# Mutating a nanobody against 1609_t:CDS:1

The target is 1609_t:CDS:1 from Acaulospora morrowiae.

Target sequence: MEPMNQQSHLWFLNNINLQNVFPPIINDAKVIFNRYKFDCKKKNMTARVICNINVKEEAIRLNVNDDNVIRKVREIVWRSSSPLDKQMCKEVSNAVISLIRDKFPGRE

Starting nanobody, numbered sequentially along the chain: DVQLQASGGGSVQAGGSLRLSCVASQNVLNPELNGWYRQVPGSQRERVALIFRTVPEYAGSVEGRFTISRDNAKNSIYLQMNNLKPEDSAVYYCRARSRGDYWGQGTQVTVSS

Structure prediction before any mutation:
């Protein structure tokens, strides 16, 4: 039965599709800004945040709900990422930062 | 077309060590995921150790005792198993995932108390 096997970080690593993370499938700056604006203070929007968003989307797709498992897999995916992987996420994070700057030029 | 050949199993006393090897017939061990899995008759196959790209990860029950490694020049992955316990007894299978999903035939590990 599927739920009995989906609660470990090894299961998630075994089933994650990295083609949905590098390059990020959630990549539209307006969508990201509107969805995550509480968590996206201008100094906190980074390439790692974009990677983490897309790992969470994989968790949702795979019905992985354990926050500790998701946190561990986010760390592993980021730690194993190449400079090219990081740059793909950086381009998205820069677009979000630019959108924030344009909408709130005096705020930060 | 790609074949994985697992070896290195056997019988040991508790506290002993074994080293499992898995040799691929082609260069497929540079993929995203390589691993060792084990199965006791009547149970589901469980994940033991994985190399996720460059990062090794382990099931909690074996962490600190087992070490997974890869030698791309020899098209091989290994599992060094130390401080073996009777509950480690199982058939051990290697796996490589790339364009395809390839499994070894299994090698029996038996740990007696």
């Amino acid at each position: 039965m599927e739920p009995m096997n989906q609660q470990s970080h090894l299961w998630f690593l075994n089933n994650i599709n990295l083609q949905n993370v590098f390059p990020p499938i959630i990549n539209d700056a307006k969508v990201i800004f509107n969805r995550y604006k509480f968590d996206c203070k201008k100094k906190n929007m980074t390439a790692r945040v974009i990677c983490n968003i897309n790992v969470k989307e994989e968790a949702i797709r795979l019905n992985v709900n354990d926050d500790n498992v998701i946190r561990k897999v986010r760390e592993i995916v980021w730690r194993s990422s190449s400079p090219l992987d990081k740059q793909m996420c950086k381009e998205v994070s820069n677009a979000v930062i630019s959108l924030i700057r344009d909408k709130f030029p005096g705020r930060e | 077309d790609v074949q994985l050949q697992a070896s290195g199993g056997g019988s040991v006393q508790a506290g002993g060590s074994l080293r499992l090897s898995c040799v691929a017939s082609q260069n497929v061990l540079n993929p995203e995921l390589n691993g060792w899995y084990r199965q006791v008759p009547g149970s589901q196959r469980e994940r033991v150790a994985l190399i996720f790209r460059t990062v090794p990860e382990y099931a909690g029950s074996v962490e600190g005792r087992f070490t997974i490694s890869r030698d791309n020049a020899k098209n091989s992955i290994y599992l060094q198993m130390n401080n073996l316990k009777p509950e480690d007894s199982a058939v051990y299978y290697c796996r490589a995932r790339s364009r395809g999903d390839y499994w070894g035939q299994g090698t029996q590990v038996t740990v007696s108390s």

Every structure and every effect on binding described here comes from computation, not from experiment.

## L50I+R53I

If we make L50I+R53I, do we lose affinity? Yes, predicted affinity falls sharply. Both positions lie in the nanobody's CDR2, where Leu50 rests against the target's Leu10, while Arg53 lies along its Leu18 and Ser80 and forms a salt bridge with its Asp85. The candidate cannot be placed reliably on the target. Isoleucine cannot replace that charge pairing, though the altered branching at position 50 may also matter.

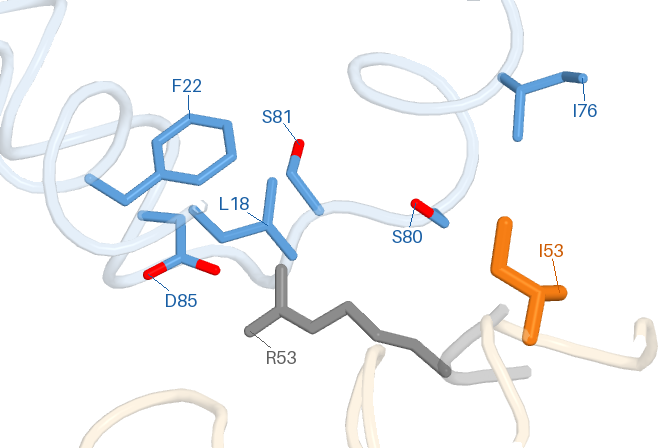
R53I beside the target's Leu18, Ser80 and Asp85, with the old side chain gray, the new one orange and target residues blue. Throughout, dashed lines are the polar contacts of just the one model drawn; only those that persist from model to model count as bonds in the text.

## F52V+R97G

Is F52V+R97G harmful or helpful? Very harmful, the prediction suggests. Phe52 in CDR2 covers a hydrophobic patch formed by the target's Leu13, Ile16, Leu18, Ile76 and Val77. Arg97 in CDR3 hydrogen-bonds to the backbone of the target's Asn14. Valine is much shorter than phenylalanine and glycine has no side chain, so either loss could explain why no dependable complex emerges.

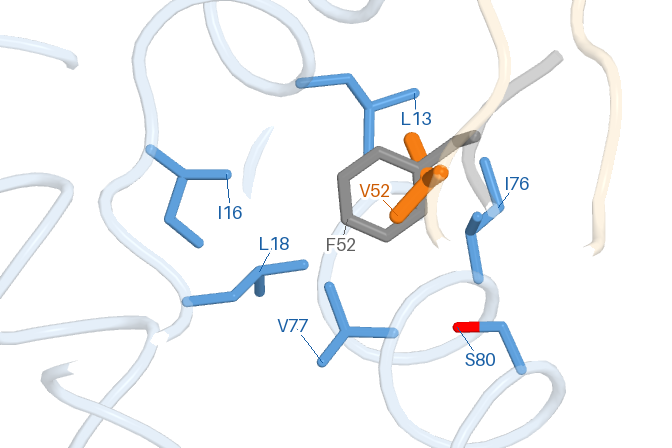
F52V among the target's Leu13, Ile16, Leu18, Ile76 and Val77.

## F52L+G100S

What is the expected binding outcome of F52L+G100S? Probably improved binding. Leu52 touches less of the target than phenylalanine does, keeping only Leu18 and Val77, but the nanobody's Leu50 now also reaches the target's Leu13 and Asn14. A smaller hydrophobic side chain may let CDR2 settle more snugly. Position 100 in CDR3 makes no lasting contact as either glycine or serine, although an indirect contribution remains possible. This candidate becomes the best design so far.

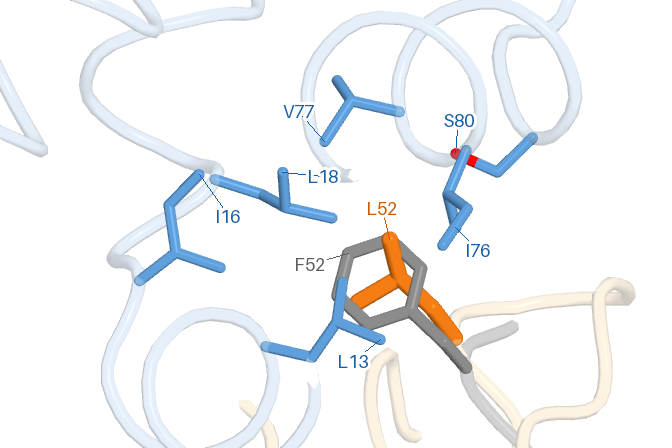
F52L with the target's Leu18, Val77 and neighboring residues.

## P31M+E32D

Suppose we introduce P31M+E32D: what happens to binding? Predicted binding increases. In CDR1, Glu32 leans against the target's Leu18. Asp32 keeps that contact and adds a hydrogen bond to the target's Gln19, perhaps because the shorter side chain positions its carboxylate better. Neither Pro31 nor Met31 engages the target consistently, but removing a proline can change a loop's shape, so the credit stays with the pair. Both mutations are carried forward.

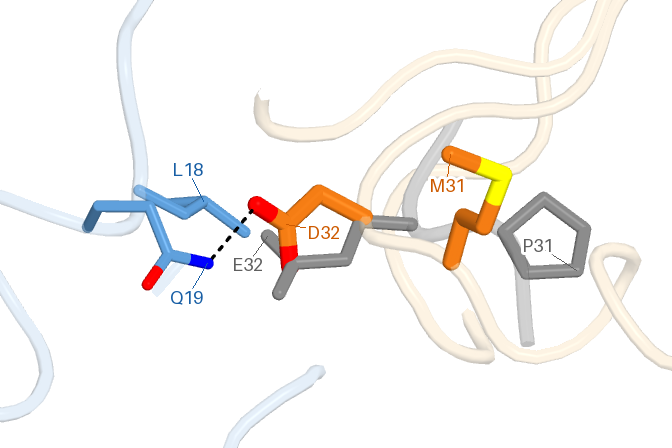
P31M+E32D near the target's Leu18 and Gln19.

## R53K

If we make R53K, do we lose affinity? Yes, the modelled loss is large. The nanobody's Arg53 meets the target's Leu18 and Ser80 and pairs with its Asp85, whereas the lysine version finds no convincing binding position. Because this mutation comes alone, it shows that keeping the positive charge is not enough. The site probably depends on arginine's longer reach and its flat guanidinium group, which can donate several hydrogen bonds.

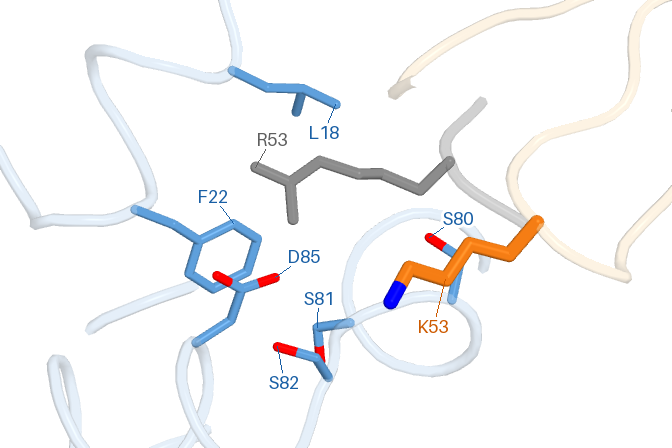
R53K with the target's Leu18, Ser80 and Asp85.

## L52F+R97Q

Is L52F+R97Q harmful or helpful? Strongly harmful, by prediction. In the best design so far, Leu52 contacts the target's Leu18 and Val77, and Arg97 hydrogen-bonds to the target backbone at both Asn14 and Ile16. With the mutations, the arrangement of the complex becomes uncertain. Phenylalanine is compatible with the starting interface, so suspicion falls more on the shorter, uncharged Gln97, though this pair cannot settle the matter.

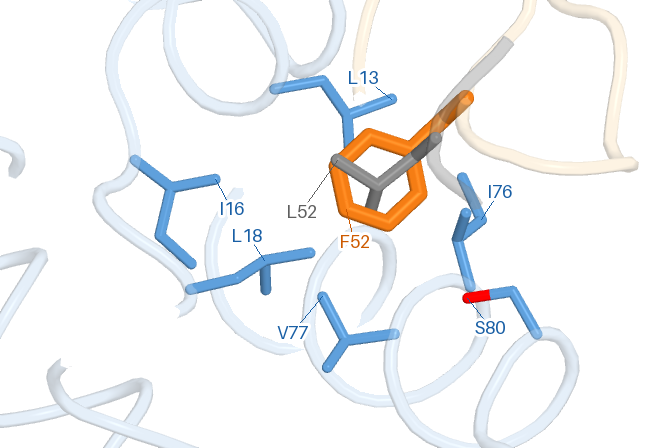
L52F facing the target's Leu13, Ile16, Leu18, Ile76 and Val77.

## R97L

What is the expected binding outcome of R97L? Probably much diminished binding. Leucine's side chain cannot donate the hydrogen bonds that the nanobody's Arg97 makes to the target backbone at Asn14 and Ile16, and no trustworthy complex is found. Here the effect belongs to position 97 alone. Exposed backbone carbonyls favor a donor, which arginine apparently delivers at the proper distance.

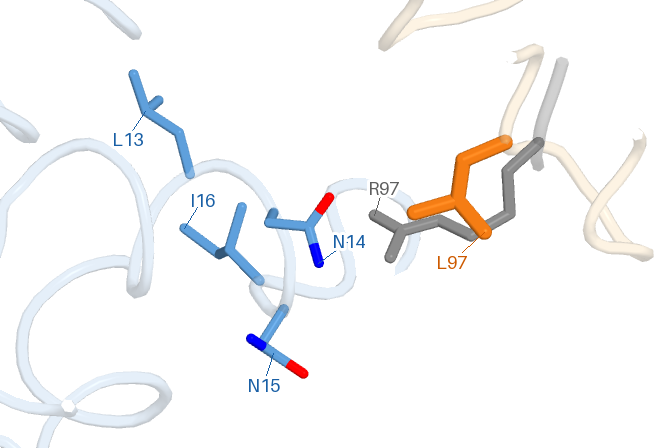
R97L beside the target's stretch from Leu13 to Ile16.

## N34L

Suppose we introduce N34L: what happens to binding? Computed binding increases. Position 34 in CDR1 has no persistent contact with the target before or after, so the contacts do not explain the gain. One possibility is that leucine packs within the nanobody and steadies the neighboring Asp32 and Leu33, which do touch the target. N34L joins the best design so far.

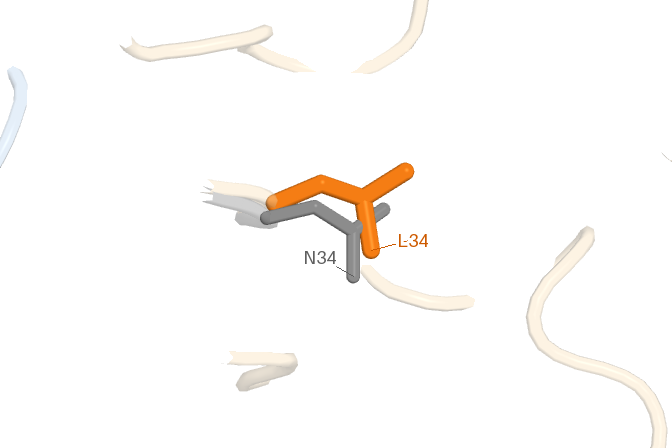
N34L, with no target residue close enough to be drawn.

## E57W+R95Q

If we make E57W+R95Q, do we lose affinity? Yes, predicted affinity drops steeply. Glu57 in CDR2 hydrogen-bonds to the target's His9 and lies against its His9, Leu13 and Ile76. Arg95 in CDR3 hydrogen-bonds to the target's Asn14. The candidate has no well-defined place on the target. Tryptophan replaces a carboxylate with a bulky ring system and glutamine shortens the reach toward Asn14, so either mutation may be responsible.

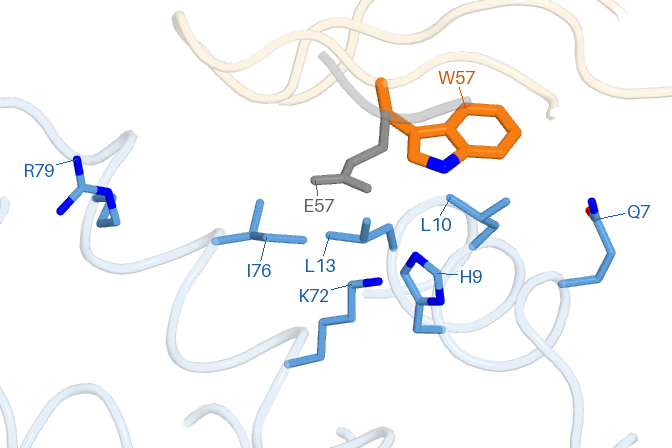
E57W near the target's His9, Leu13, Ile76 and Arg79.

## E57D+R97K

Is E57D+R97K harmful or helpful? Harmful, apparently, although the model still forms a complex. The nanobody's Asp57 keeps the hydrogen bond to the target's His9 and the contact with Leu13, but loses glutamate's packing against His9 and Ile76. Lys97 makes no steady contact, giving up arginine's bonds to the target backbone. Both mutations preserve charge while shortening the side chain, which suggests that reach matters at one or both positions.

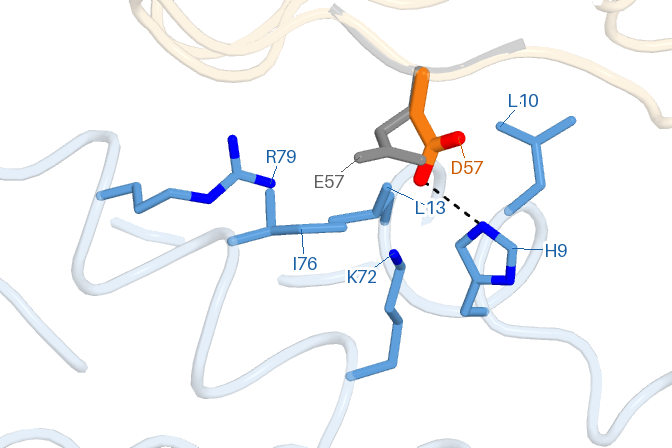
E57D with the target's His9, Leu13 and Ile76.

## L33Y+R95T

What is the expected binding outcome of L33Y+R95T? Probably far weaker binding. Both original nanobody residues meet the target's Asn14: Leu33 in CDR1 by packing, and Arg95 by a hydrogen bond. After the mutations, the modelled complex is unreliable. Tyrosine may crowd this spot, and threonine is probably too short to take over arginine's bond, but their effects cannot be separated.

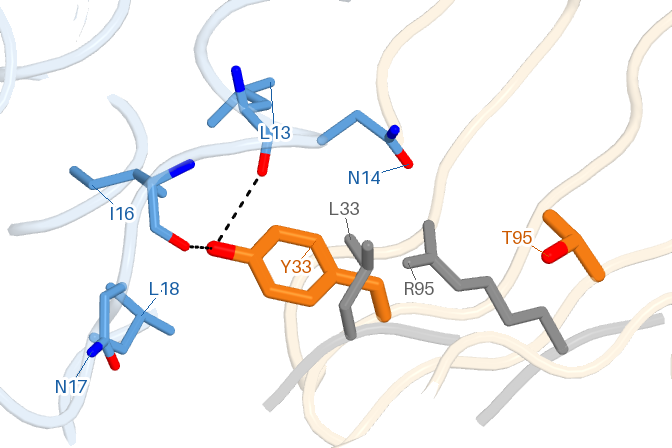
L33Y+R95T around the target's Asn14 and its neighbors.

## L52Y+E57N

Suppose we introduce L52Y+E57N: what happens to binding? Predicted binding decreases greatly, and the nanobody's placement is left in doubt. Tyrosine brings a large ring and a polar hydroxyl to where Leu52 meets the target's hydrophobic Leu18 and Val77. Asparagine removes the charge and some of the length with which Glu57 engages the target's His9, Leu13 and Ile76. Either could unsettle CDR2.

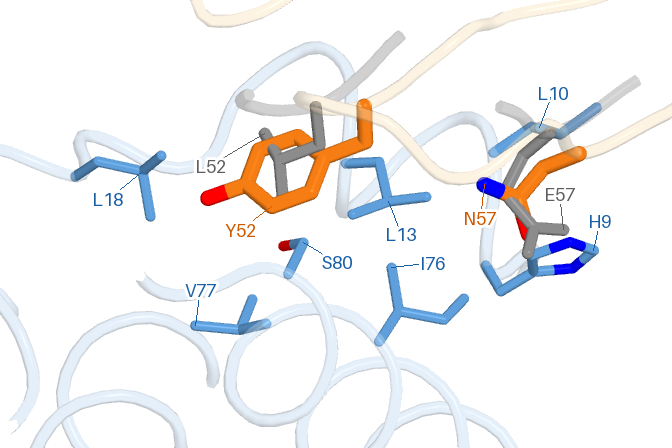
L52Y+E57N with the target's His9, Leu13, Leu18, Ile76 and Val77.

## L50K

If we make L50K, do we lose affinity? Yes, the computed loss is severe. The nanobody's Leu50 nestles against Leu10, Leu13 and Asn14 on a target helix, and with lysine no credible binding arrangement remains. The likely reason is that a charged group is costly to bury beside leucines, with no acidic partner among these target residues to compensate.

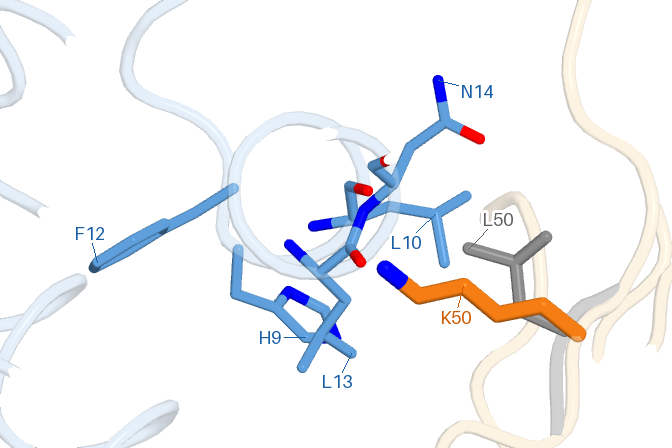
L50K, laid onto the earlier design's pose, beside the target's Leu10, Leu13 and Asn14.

## D32G+L33I

Is D32G+L33I harmful or helpful? Markedly harmful, according to the model, which cannot settle on a complex. Glycine removes the side chain with which Asp32 touches the target's Leu18 and hydrogen-bonds to its Gln19, and it may also loosen CDR1. Isoleucine branches closer to the backbone than Leu33 and may fit less well against the target's Asn14. Neither mutation can be singled out.

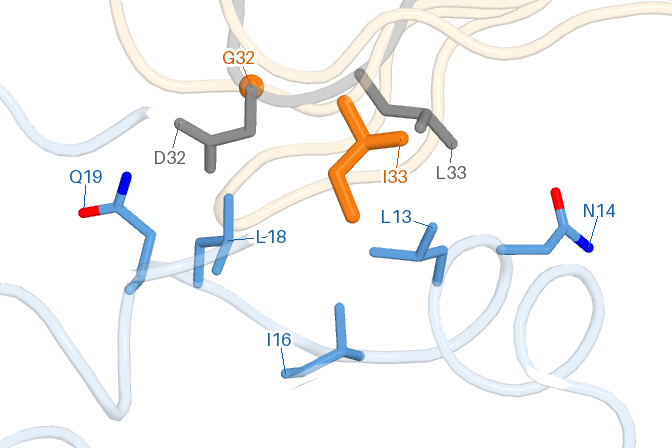
D32G+L33I near the target's Asn14, Leu18 and Gln19.

## L50V+R53W

What is the expected binding outcome of L50V+R53W? Probably greatly reduced binding, with no secure fit to the target. Valine has less reach than the nanobody's Leu50 toward the target's Leu10, Leu13 and Asn14. Tryptophan might cover the target's Leu18, but it cannot reproduce the salt bridge from Arg53 to the target's Asp85. The result agrees with the sensitivity of positions 50 and 53 when each is changed alone.

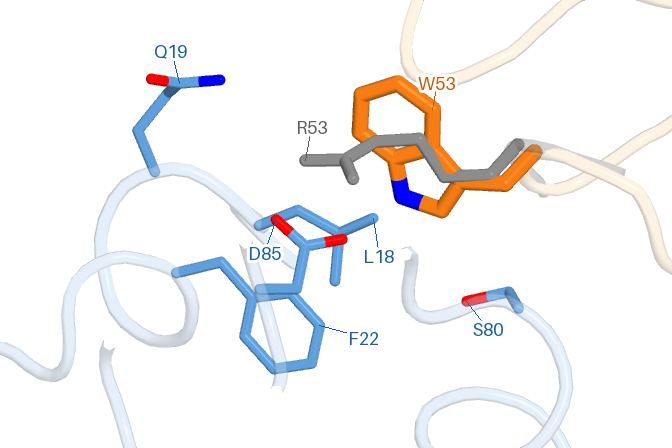
R53W, laid onto the earlier design's pose, near the target's Leu18, Ser80 and Asp85.

## L52Y+A59V

Suppose we introduce L52Y+A59V: what happens to binding? Modelled binding decreases sharply. In CDR2, Leu52 sits against the target's Leu18 and Val77, while Ala59 only grazes its Leu10. The candidate again lacks a reliable docking position. Both candidates containing Tyr52 fare badly, suggesting that this hydrophobic patch disfavors tyrosine. However, that mutation never comes alone, and the larger Val59 could also interfere.

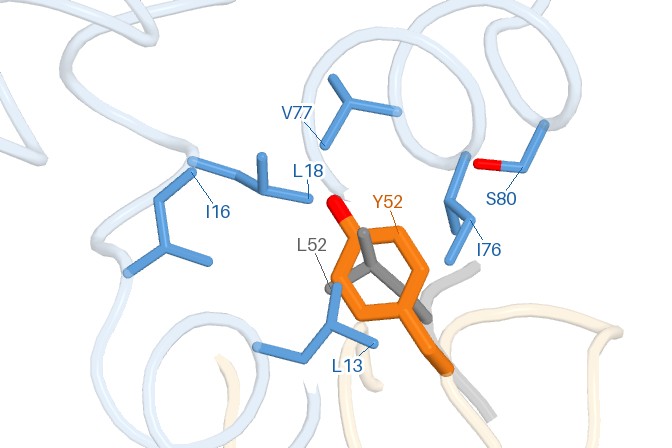
L52Y among the target's Leu13, Ile16, Leu18, Ile76 and Val77.

## What this target wants from a binder

The best design overall carries P31M+E32D+N34L+F52L+G100S. Its modelled interface is confident, and its predicted binding is far better than that of the starting nanobody.

Final sequence: DVQLQASGGGSVQAGGSLRLSCVASQNVLNMDLLGWYRQVPGSQRERVALILRTVPEYAGSVEGRFTISRDNAKNSIYLQMNNLKPEDSAVYYCRARSRSDYWGQGTQVTVSS

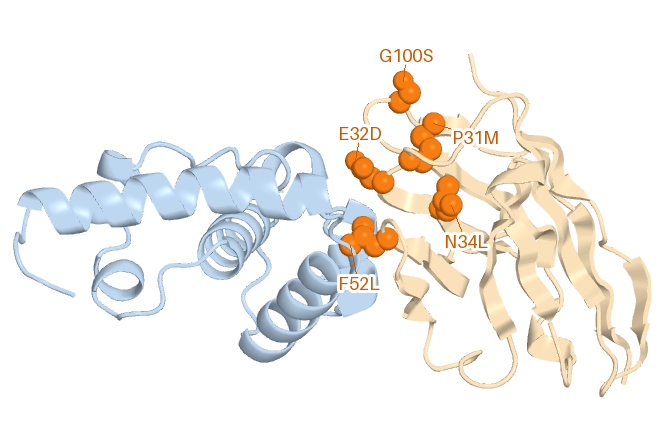
The whole final complex, with the target pale blue, the nanobody pale orange and the side chains that differ from the start as orange spheres.

The predictions favor moderately sized hydrophobic side chains in CDR2: Leu50 against the target's Leu10, Leu13 and Asn14, and Leu52 against its Leu18 and Val77. Nearby, the nanobody's Val55 contacts the target's Ile76, Arg79 and Ser80, though it is never varied.

They also favor long polar side chains. The clearest cases are the nanobody's Arg53, paired with the target's Asp85, and Arg97, bonded to the target backbone at Asn14 and Ile16. Evidence from paired mutations supports keeping Glu57 for the target's His9 and Arg95 for its Asn14. That asparagine is a hub, also met by the nanobody's Leu33 and by the untested framework residues Tyr37 and Arg47. The target's Gln19 takes hydrogen bonds from the nanobody's Asp32 and Arg99, while Leu34 seems to help indirectly.

The predictions argue against lysine at nanobody positions 50 and 53, leucine at 97 and, less certainly, tyrosine at 52 or shorter side chains at 57 and 95. On this surface, matching charge alone does not appear sufficient: length and shape matter too.